Designing a nanobody against AaceriAAR054Cp

The target is AaceriAAR054Cp from Eremothecium, or possibly one domain of it: MATSDSNADHLKSKGNEFYSKGDYETAVVYYKNASLADASNPVHLANMSMALLKLERWQDALSACNKALAIMEQESMSDNKVLQKVQWRKNMAQERLAGTEKDTSSISQNVRARYRDILIEEVDDLPEELQ

The starting nanobody, numbered sequentially rather than by an antibody scheme: QVQLVESGGGLVRTGGSLRLSCAASGSTDSIDAAKWYRQAPGLQREWIATIYIGDIREYASSVEGRFTGSRENEETVYLYLNNLEPEDTAVYYCEVQYLRTFKRYWGQGTQVTVSS

Backbone model:
């Protein structure tokens, strides 16, 4: 029977596979489904938020971060590592949303550079954020 | 409030087919996942199929190849039951999930009876 490597783990693994190939749109679908299969685990939405950031879907990334934080609160999770990653990604999404509402030519050059630097640091391997 | 209604059950002979329906009303959100379970008398409830976002589908090994899930629209999913056997006799339940609210809803179930 193929139920021992069950729904959520399989879906997460497929998401990681597509993420590593740079197919972030497909990774988002698999991570979203992994979250539906394993709703008490914030890792799936955390992984989805990273794929959404790669797609520059700032509003969607913010929503995924907020949902992951809500799960951590409901489950009384105190894992600082996952919490810190999600909060950092949330802040990044919020800053990008604020930047897109403002004229980029005059005000947000420093902020945009900071965003770019963060994204560059996350590109080169299957990182810890996909855990 | 979201109301969920399963339908399509009935009495069928061995080898027959049925289409079960799971319809949600009272929500402005699309169903994100729909899960099918069944419970035969005296047995524990058994997961049998899930229809996910992107038409990704998973089945329990006991029904794989015989049952097919599909999404009709944002509010309705189906479960096609083929090559039915007496062991498939059970009340079939649908659970729908909404990711935006973390809410899950169950129906009252629909009876499937497979005669020899």
């Amino acid at each position: 029977m193929a139920t021992s490597d069950s729904n959520a783990d399989h879906l997460k693994s497929k998401g990681n596979e597509f993420y590593s190939k740079g197919d972030y749109e497909t990774a988002v679908v698999y991570y979203k489904n992994a979250s539906l299969a394993d709703a008490s685990n914030p890792v799936h939405l955390a992984n989805m938020s990273m794929a959404l950031l790669k797609l520059e879907r700032w509003q969607d990334a913010l929503s995924a971060c907020n949902k992951a934080l809500a799960i951590m609160e409901q489950e009384s999770m105190s894992d600082n590592k996952v919490l810190q990653k999600v909060q950092w990604r949330k802040n990044m999404a919020q800053e990008r949303l604020a930047g897109t509402e403002k004229d980029t030519s005059s005000i947000s050059q420093n902020v945009r550079a900071r965003y770019r630097d963060i994204l560059i640091e996350e590109v080169d391997d299957l990182p810890e954020e996909l855990q | 409030q979201v109301q969920l209604v399963e339908s399509g059950g009935g009495l069928v002979r061995t080898g027959g087919s049925l289409r079960l329906s799971c319809a949600a009303s009272g929500s402005t959100d699309s169903i994100d996942a729909a899960k099918w379970y069944r419970q035969a008398p005296g047995l524990q409830r058994e997961w049998i199929a899930t229809i996910y976002i992107g038409d990704i589908r998973e089945y329990a090994s006991s029904v794989e190849g015989r049952f097919t899930g599909s999404r009709e629209n944002e509010e309705t999913v189906y479960l096609y039951l083929n090559n039915l056997e007496p062991e498939d006799t059970a009340v079939y339940y649908c659970e729908v999930q909404y990711l935006r609210t973390f809410k899950r809803y169950w129906g009252q179930g629909t009876q499937v009876t497979v005669s020899s």

All structures and changes in binding described here are computed, and none has been checked by experiment.

Round 1. With the starting nanobody as the working design, what does Ala33Leu + Ile53Ser, in CDR1 and CDR2 respectively, do to binding?

Result: Predicted binding is about the same, so neither mutation is kept. Leu33 rests against target Leu36, as alanine does. Ser53 gives up isoleucine's contact with Leu36 but hydrogen-bonds to target Lys32, which also gains a salt bridge with binder Asp32. Elsewhere, binder Gln97 loses its hydrogen bond to the target backbone. Gains and losses may roughly cancel.

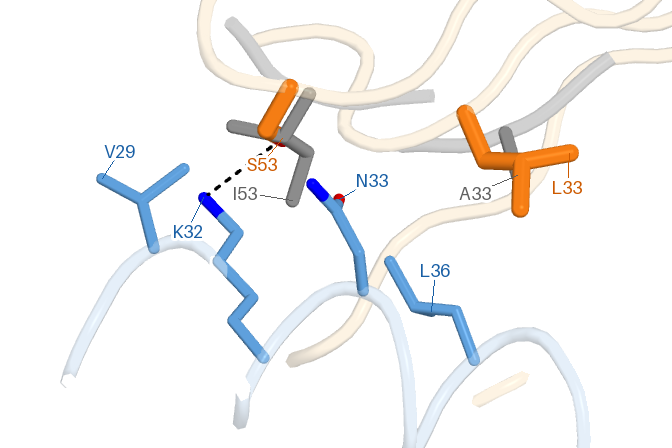
Ala33Leu + Ile53Ser near target Lys32, Asn33 and Leu36, with old side chains gray, new ones orange and target residues blue. Only one of the repeated predictions is pictured each time, with dashes for its possible hydrogen bonds; the text goes by what most predictions agree on, which may be fewer bonds.

Round 2. What follows from reversing a charge in CDR3 with Arg104Glu?

Result: The variant is predicted to bind about as tightly as before and is set aside. Arginine only grazes target Leu36 and Ala39, and glutamate grazes Ala39 alone. With so little contact, this charge seems to matter little.

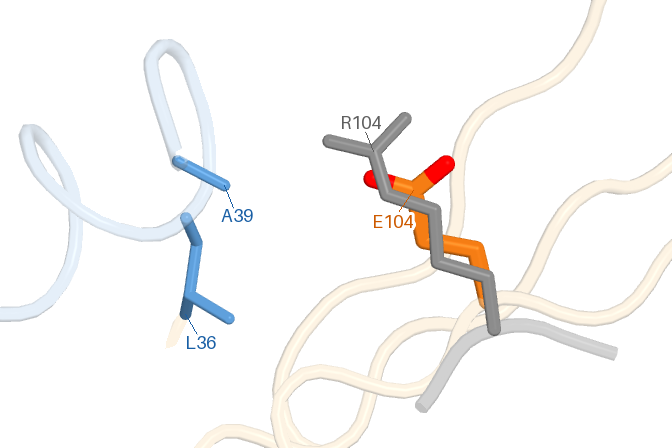
Arg104Glu beside target Leu36 and Ala39.

Round 3. Tyr52Phe removes a hydroxyl from CDR2. How does binding respond?

Result: Modeled binding is essentially unchanged, and tyrosine stays. Either ring lies against target Leu11, Asn33 and Ala37, which suggests that this largely nonpolar patch has no need of the hydroxyl.

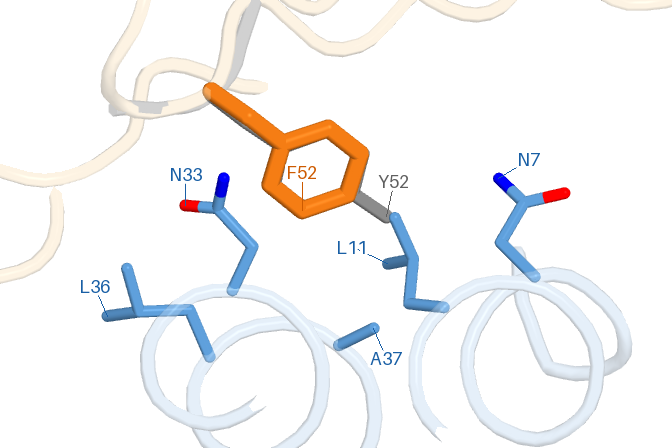
Tyr52Phe among target Leu11, Asn33 and Ala37.

Round 4. What is the effect of Ala33Leu + Lys35Val, both in CDR1?

Result: This nanobody is predicted to bind much more weakly and is dropped. In the working design, Ala33 sits against target Leu36 and Lys35 just reaches it. The variant cannot be placed reliably on the target, so its contacts are unknown. Since Leu33 is tolerated in round 1, suspicion falls on Val35, though the pair does not isolate it.

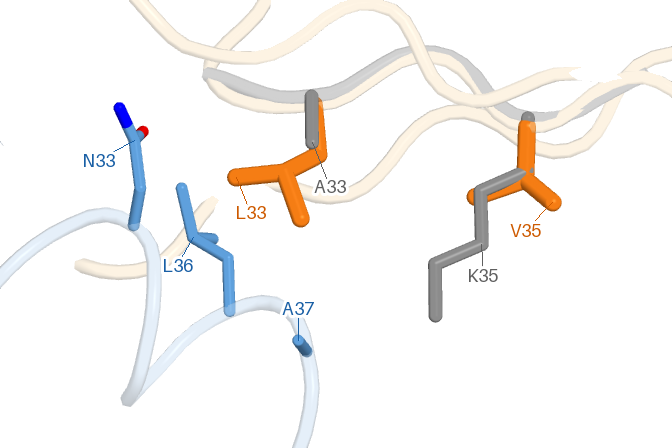
Ala33Leu + Lys35Val laid onto the earlier design's pose, near target Asn33, Leu36 and Ala37.

Round 5. What happens when Tyr52Gln exchanges the CDR2 ring for an amide?

Result: Much weaker binding is predicted, and the working design stands. No dependable bound arrangement emerges. A flexible, polar glutamine is probably a poor substitute for the ring covering target Leu11 and Ala37.

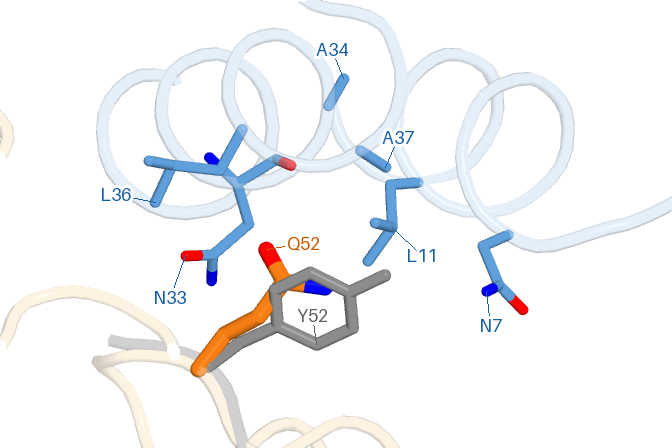
Tyr52Gln overlaid on the earlier design's pose, with target Leu11, Asn33 and Ala37.

Round 6. How does the nanobody fare with Ile53Asn + Arg104Lys, spanning CDR2 and CDR3?

Result: It is predicted to bind far more weakly, so both mutations are discarded. Ile53 normally leans on target Lys32 and Leu36, but the variant's position on the target is uncertain. Asn53 is the likelier cause, because position 104 tolerates even a charge reversal. Polarity alone would not explain it, however, as serine is accepted at 53 in round 1.

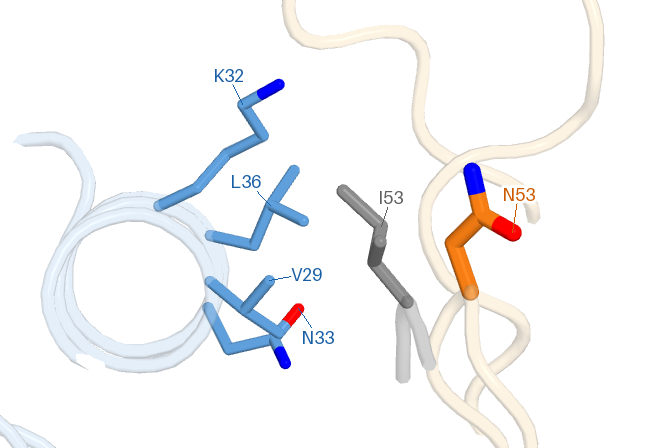
Ile53Asn placed on the earlier design's pose, near target Lys32, Asn33 and Leu36.

Round 7. What does the CDR1 mutation Lys35Ile do on its own?

Result: The prediction is for much weaker binding, and lysine is retained. As with valine in round 4, a branched nonpolar residue here yields no trustworthy complex. Lysine's charge or length may matter, but its slight contact with target Leu36 does not explain so large a loss.

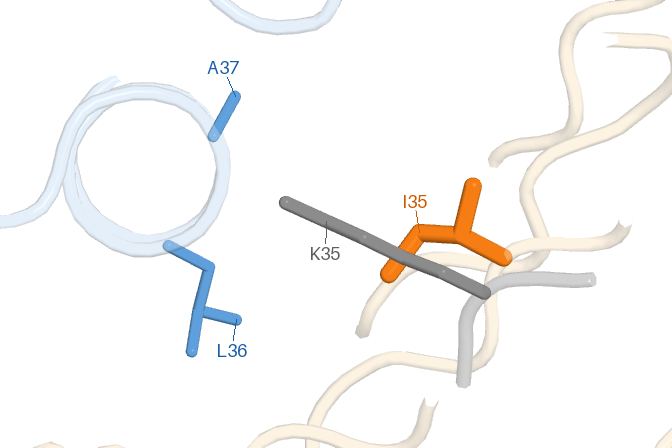
Lys35Ile with target Leu36 and Ala37.

Round 8. Tyr52Asp puts a short acidic side chain in CDR2. What follows?

Result: The variant is predicted to bind far more weakly and is not kept. Its contacts cannot be assigned with confidence. Aspartate would offer target Leu11 and Ala37 little of tyrosine's nonpolar surface, and stripping water from a charge beside them is probably costly.

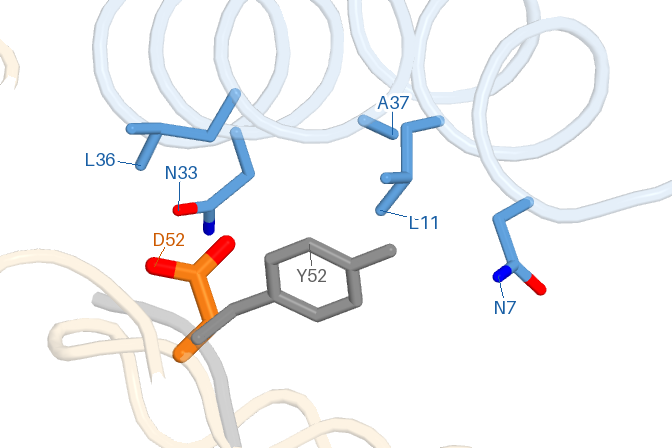
Tyr52Asp superimposed on the earlier design's pose, among target Leu11, Asn33 and Ala37.

Round 9. What comes of Ile53Thr, which keeps a branched side chain in CDR2 but makes it smaller and polar?

Result: Predicted affinity stays about level, and Ile53 remains. Threonine loses the packing against target Lys32 and Leu36, but keeps the backbone hydrogen bond to target Asn33 and adds a side-chain bond to it. Binder Asp32 also forms a salt bridge with Lys32. These polar contacts plausibly make up for the lost packing.

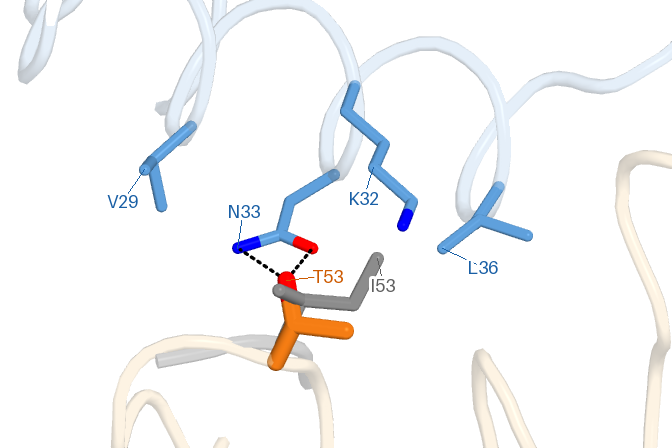
Ile53Thr beside target Val29, Lys32, Asn33 and Leu36.

Round 10. How do the neighboring CDR3 mutations Leu99Phe + Arg100Asp affect binding?

Result: The pair is predicted to bind much more tightly, and this variant becomes the working design. Phe99 keeps leucine's contacts with target Lys32 and Leu36 and its backbone hydrogen bond to target Lys67, while extending its packing to target Leu45, Met48 and Lys67. Whereas Arg100 only brushes Lys67, Asp100 hydrogen-bonds to it through the binder backbone. Binder Phe102 also gains contact with Leu45. The larger ring probably fills the surface between these helical residues better, and an acid should suit the nearby lysine better than arginine does. Neither mutation is tested alone, so their contributions cannot be separated.

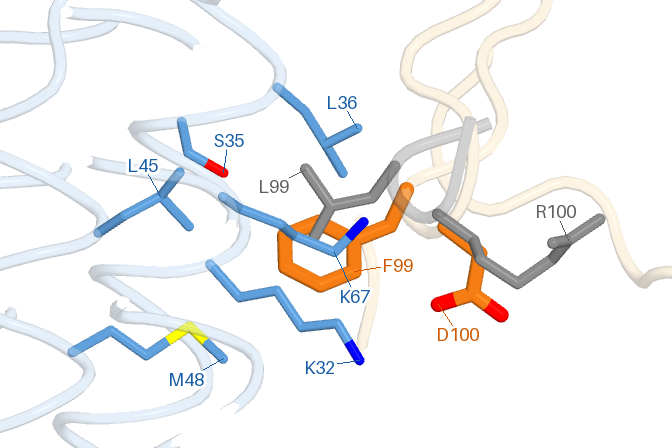
Leu99Phe + Arg100Asp among target Lys32, Leu36, Leu45, Met48 and Lys67.

Round 11. What happens when Tyr52Leu puts an aliphatic side chain in place of the CDR2 ring?

Result: The nanobody is predicted to bind more tightly, so Leu52 joins Phe99 and Asp100 in the working design. Leucine itself packs only against target Asn33, and binder Phe99 loses contact with target Met48. The gains lie nearby: binder Lys35 forms a salt bridge with target Asp5, binder Thr50 hydrogen-bonds to the same aspartate, and binder Ile53 settles against Asn33. A smaller but still nonpolar residue may let the target's N-terminal loop fit more closely.

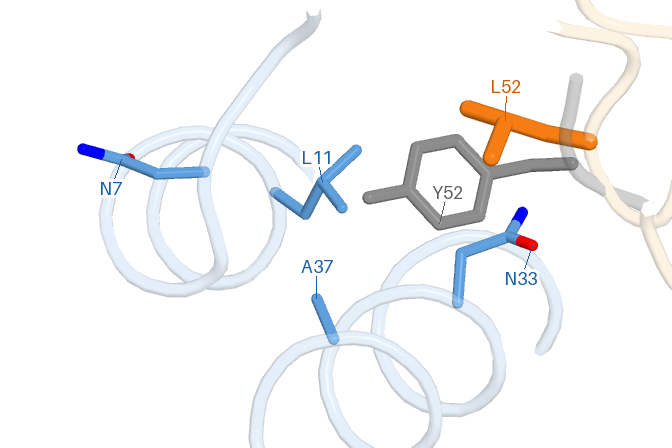
Tyr52Leu with target Asn7, Leu11, Asn33 and Ala37.

Round 12. Thr101Glu adds another acid to CDR3. What is the effect?

Result: Binding is predicted to be much weaker, and threonine stays. Both side chains make only glancing contact with target Lys67, so the contacts do not explain the drop. Repulsion from binder Asp100 is one possibility.

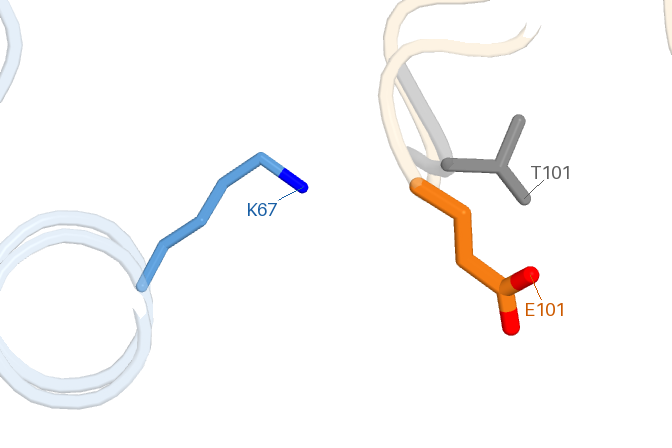
Thr101Glu beside target Lys67.

Round 13. How does a positive charge in CDR3, from Gln97Arg, change binding?

Result: This variant is predicted to bind more weakly and is left behind. Gln97 now scarcely meets target Leu36, whereas arginine hydrogen-bonds to its backbone. However, binder framework residue Ser61 loses its packing against target Met1 and its hydrogen bonds to target Ala2. The local gain seems to be outweighed by a looser hold on the N-terminus.

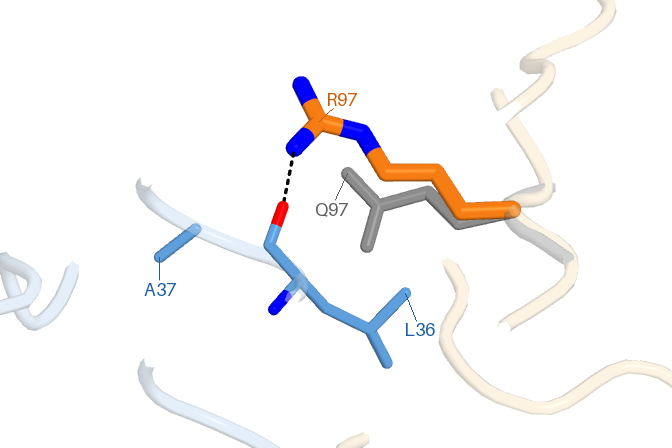
Gln97Arg near target Leu36 and Ala37.

Round 14. What does Leu52Ser, a further reduction in size in CDR2, do?

Result: With serine the nanobody is predicted to bind far more weakly, so leucine is kept. Ser52 still touches target Asn33, and binder Phe99 regains target Met48, but target Asp5 loses its contacts with binder Lys35, Trp47 and Thr50. Together with the glutamine and aspartate variants, this suggests that position 52 needs nonpolar bulk.

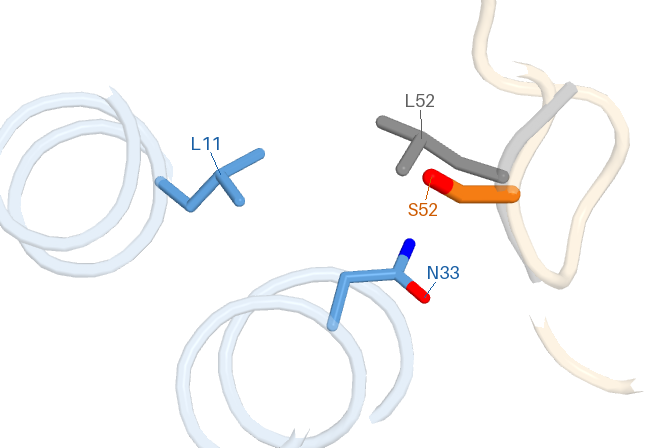
Leu52Ser with target Leu11 and Asn33.

Round 15. What follows when Tyr98Leu replaces a ring in CDR3?

Result: Much weaker binding is expected, and the mutation is rejected. Tyr98 hardly contacts target Leu36, and the variant has no well-defined placement, so direct contacts offer no explanation. The ring may support the loop that presents binder Phe99 and Phe102.

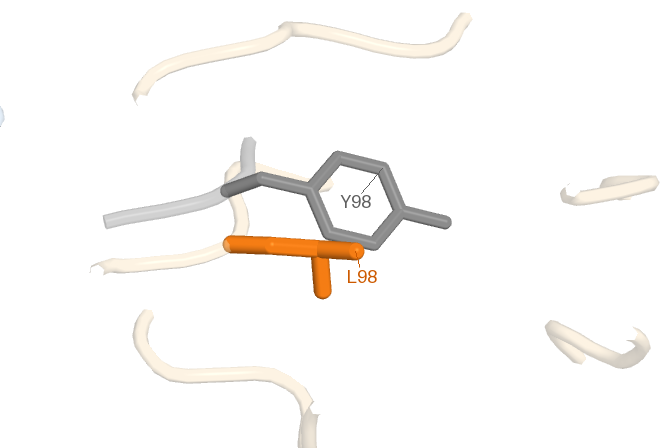
Tyr98Leu, with no target residue close enough to be drawn.

Round 16. Gly54Met adds a side chain to CDR2. How does the design fare?

Result: It is predicted to bind much more weakly, and glycine remains. Gly54 lies just within reach of target Val29, while the methionine variant gives no reliable complex to inspect. The side chain may crowd the target, or the loop may need backbone angles that glycine adopts most easily.

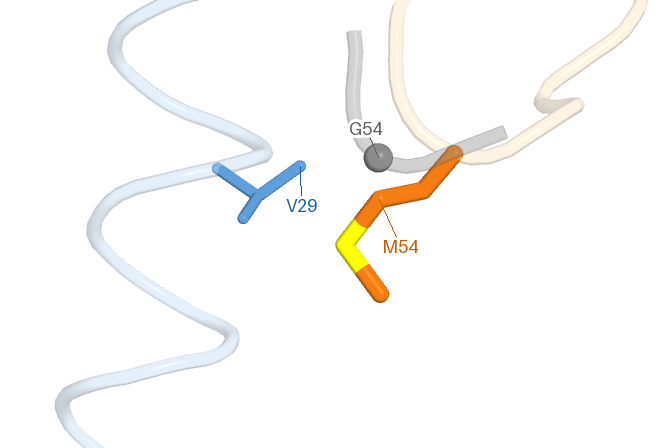
Gly54Met near target Val29.

Round 17. What does Ile53Thr do now that the working design carries Leu52, Phe99 and Asp100?

Result: This time the variant is predicted to bind far more weakly, so isoleucine stays. Ile53 packs against target Lys32, Asn33 and Leu36 and makes a backbone hydrogen bond to Asn33, whereas threonine merely skims target Val29 and Asn33. The salt bridge from binder Asp32 to Lys32 appears again, but binder Trp47 and Thr50 lose target Asp5. Unlike in round 9, threonine makes no hydrogen bonds to Asn33, which may be why a previously neutral mutation is now costly.

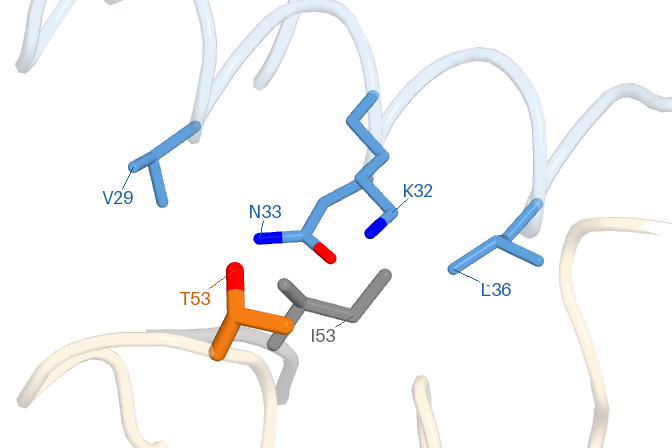
Ile53Thr among target Val29, Lys32, Asn33 and Leu36.

The best design overall carries Tyr52Leu + Leu99Phe + Arg100Asp and is predicted to bind much more tightly than the starting nanobody: QVQLVESGGGLVRTGGSLRLSCAASGSTDSIDAAKWYRQAPGLQREWIATILIGDIREYASSVEGRFTGSRENEETVYLYLNNLEPEDTAVYYCEVQYFDTFKRYWGQGTQVTVSS

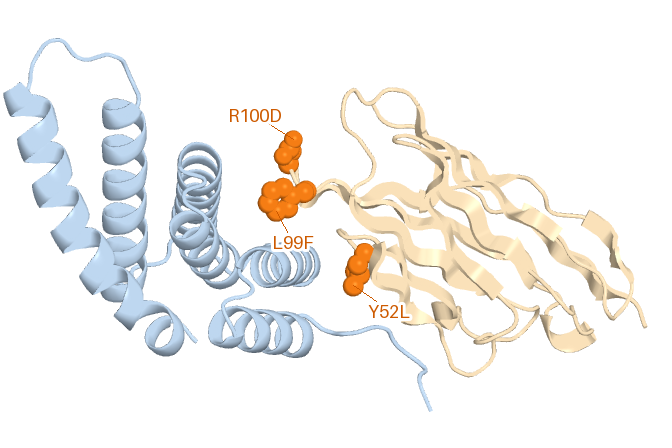
The whole final complex, with the target pale blue, the binder pale orange and the side chains that differ from the start as orange spheres.

The predictions favor a binder that covers the target's helical surface around Lys32, Leu36, Leu45 and Lys67 with nonpolar side chains. In CDR3, that means Phe99 paired with Asp100, both bonding to target Lys67 through their backbones, and Phe102 reaching target Ala39 and Ile71. In CDR2, they favor a hydrophobic residue at 52, with leucine the best tried, isoleucine at 53 and glycine at 54, while Ile56 covers target Tyr30. The target's N-terminal loop supplies another anchor, where binder Lys35 and Thr50 give its Asp5 polar partners and binder Trp47, Glu58 and Ser61 hold the surrounding stretch.

The predictions argue against glutamine, aspartate or serine at binder position 52, a branched nonpolar residue at 35, arginine at 97, leucine at 98, methionine at 54 and glutamate at 101. They also counsel caution with residues that make little contact, and with assuming that a mutation tolerated in one design, such as Ile53Thr, will be tolerated in the next.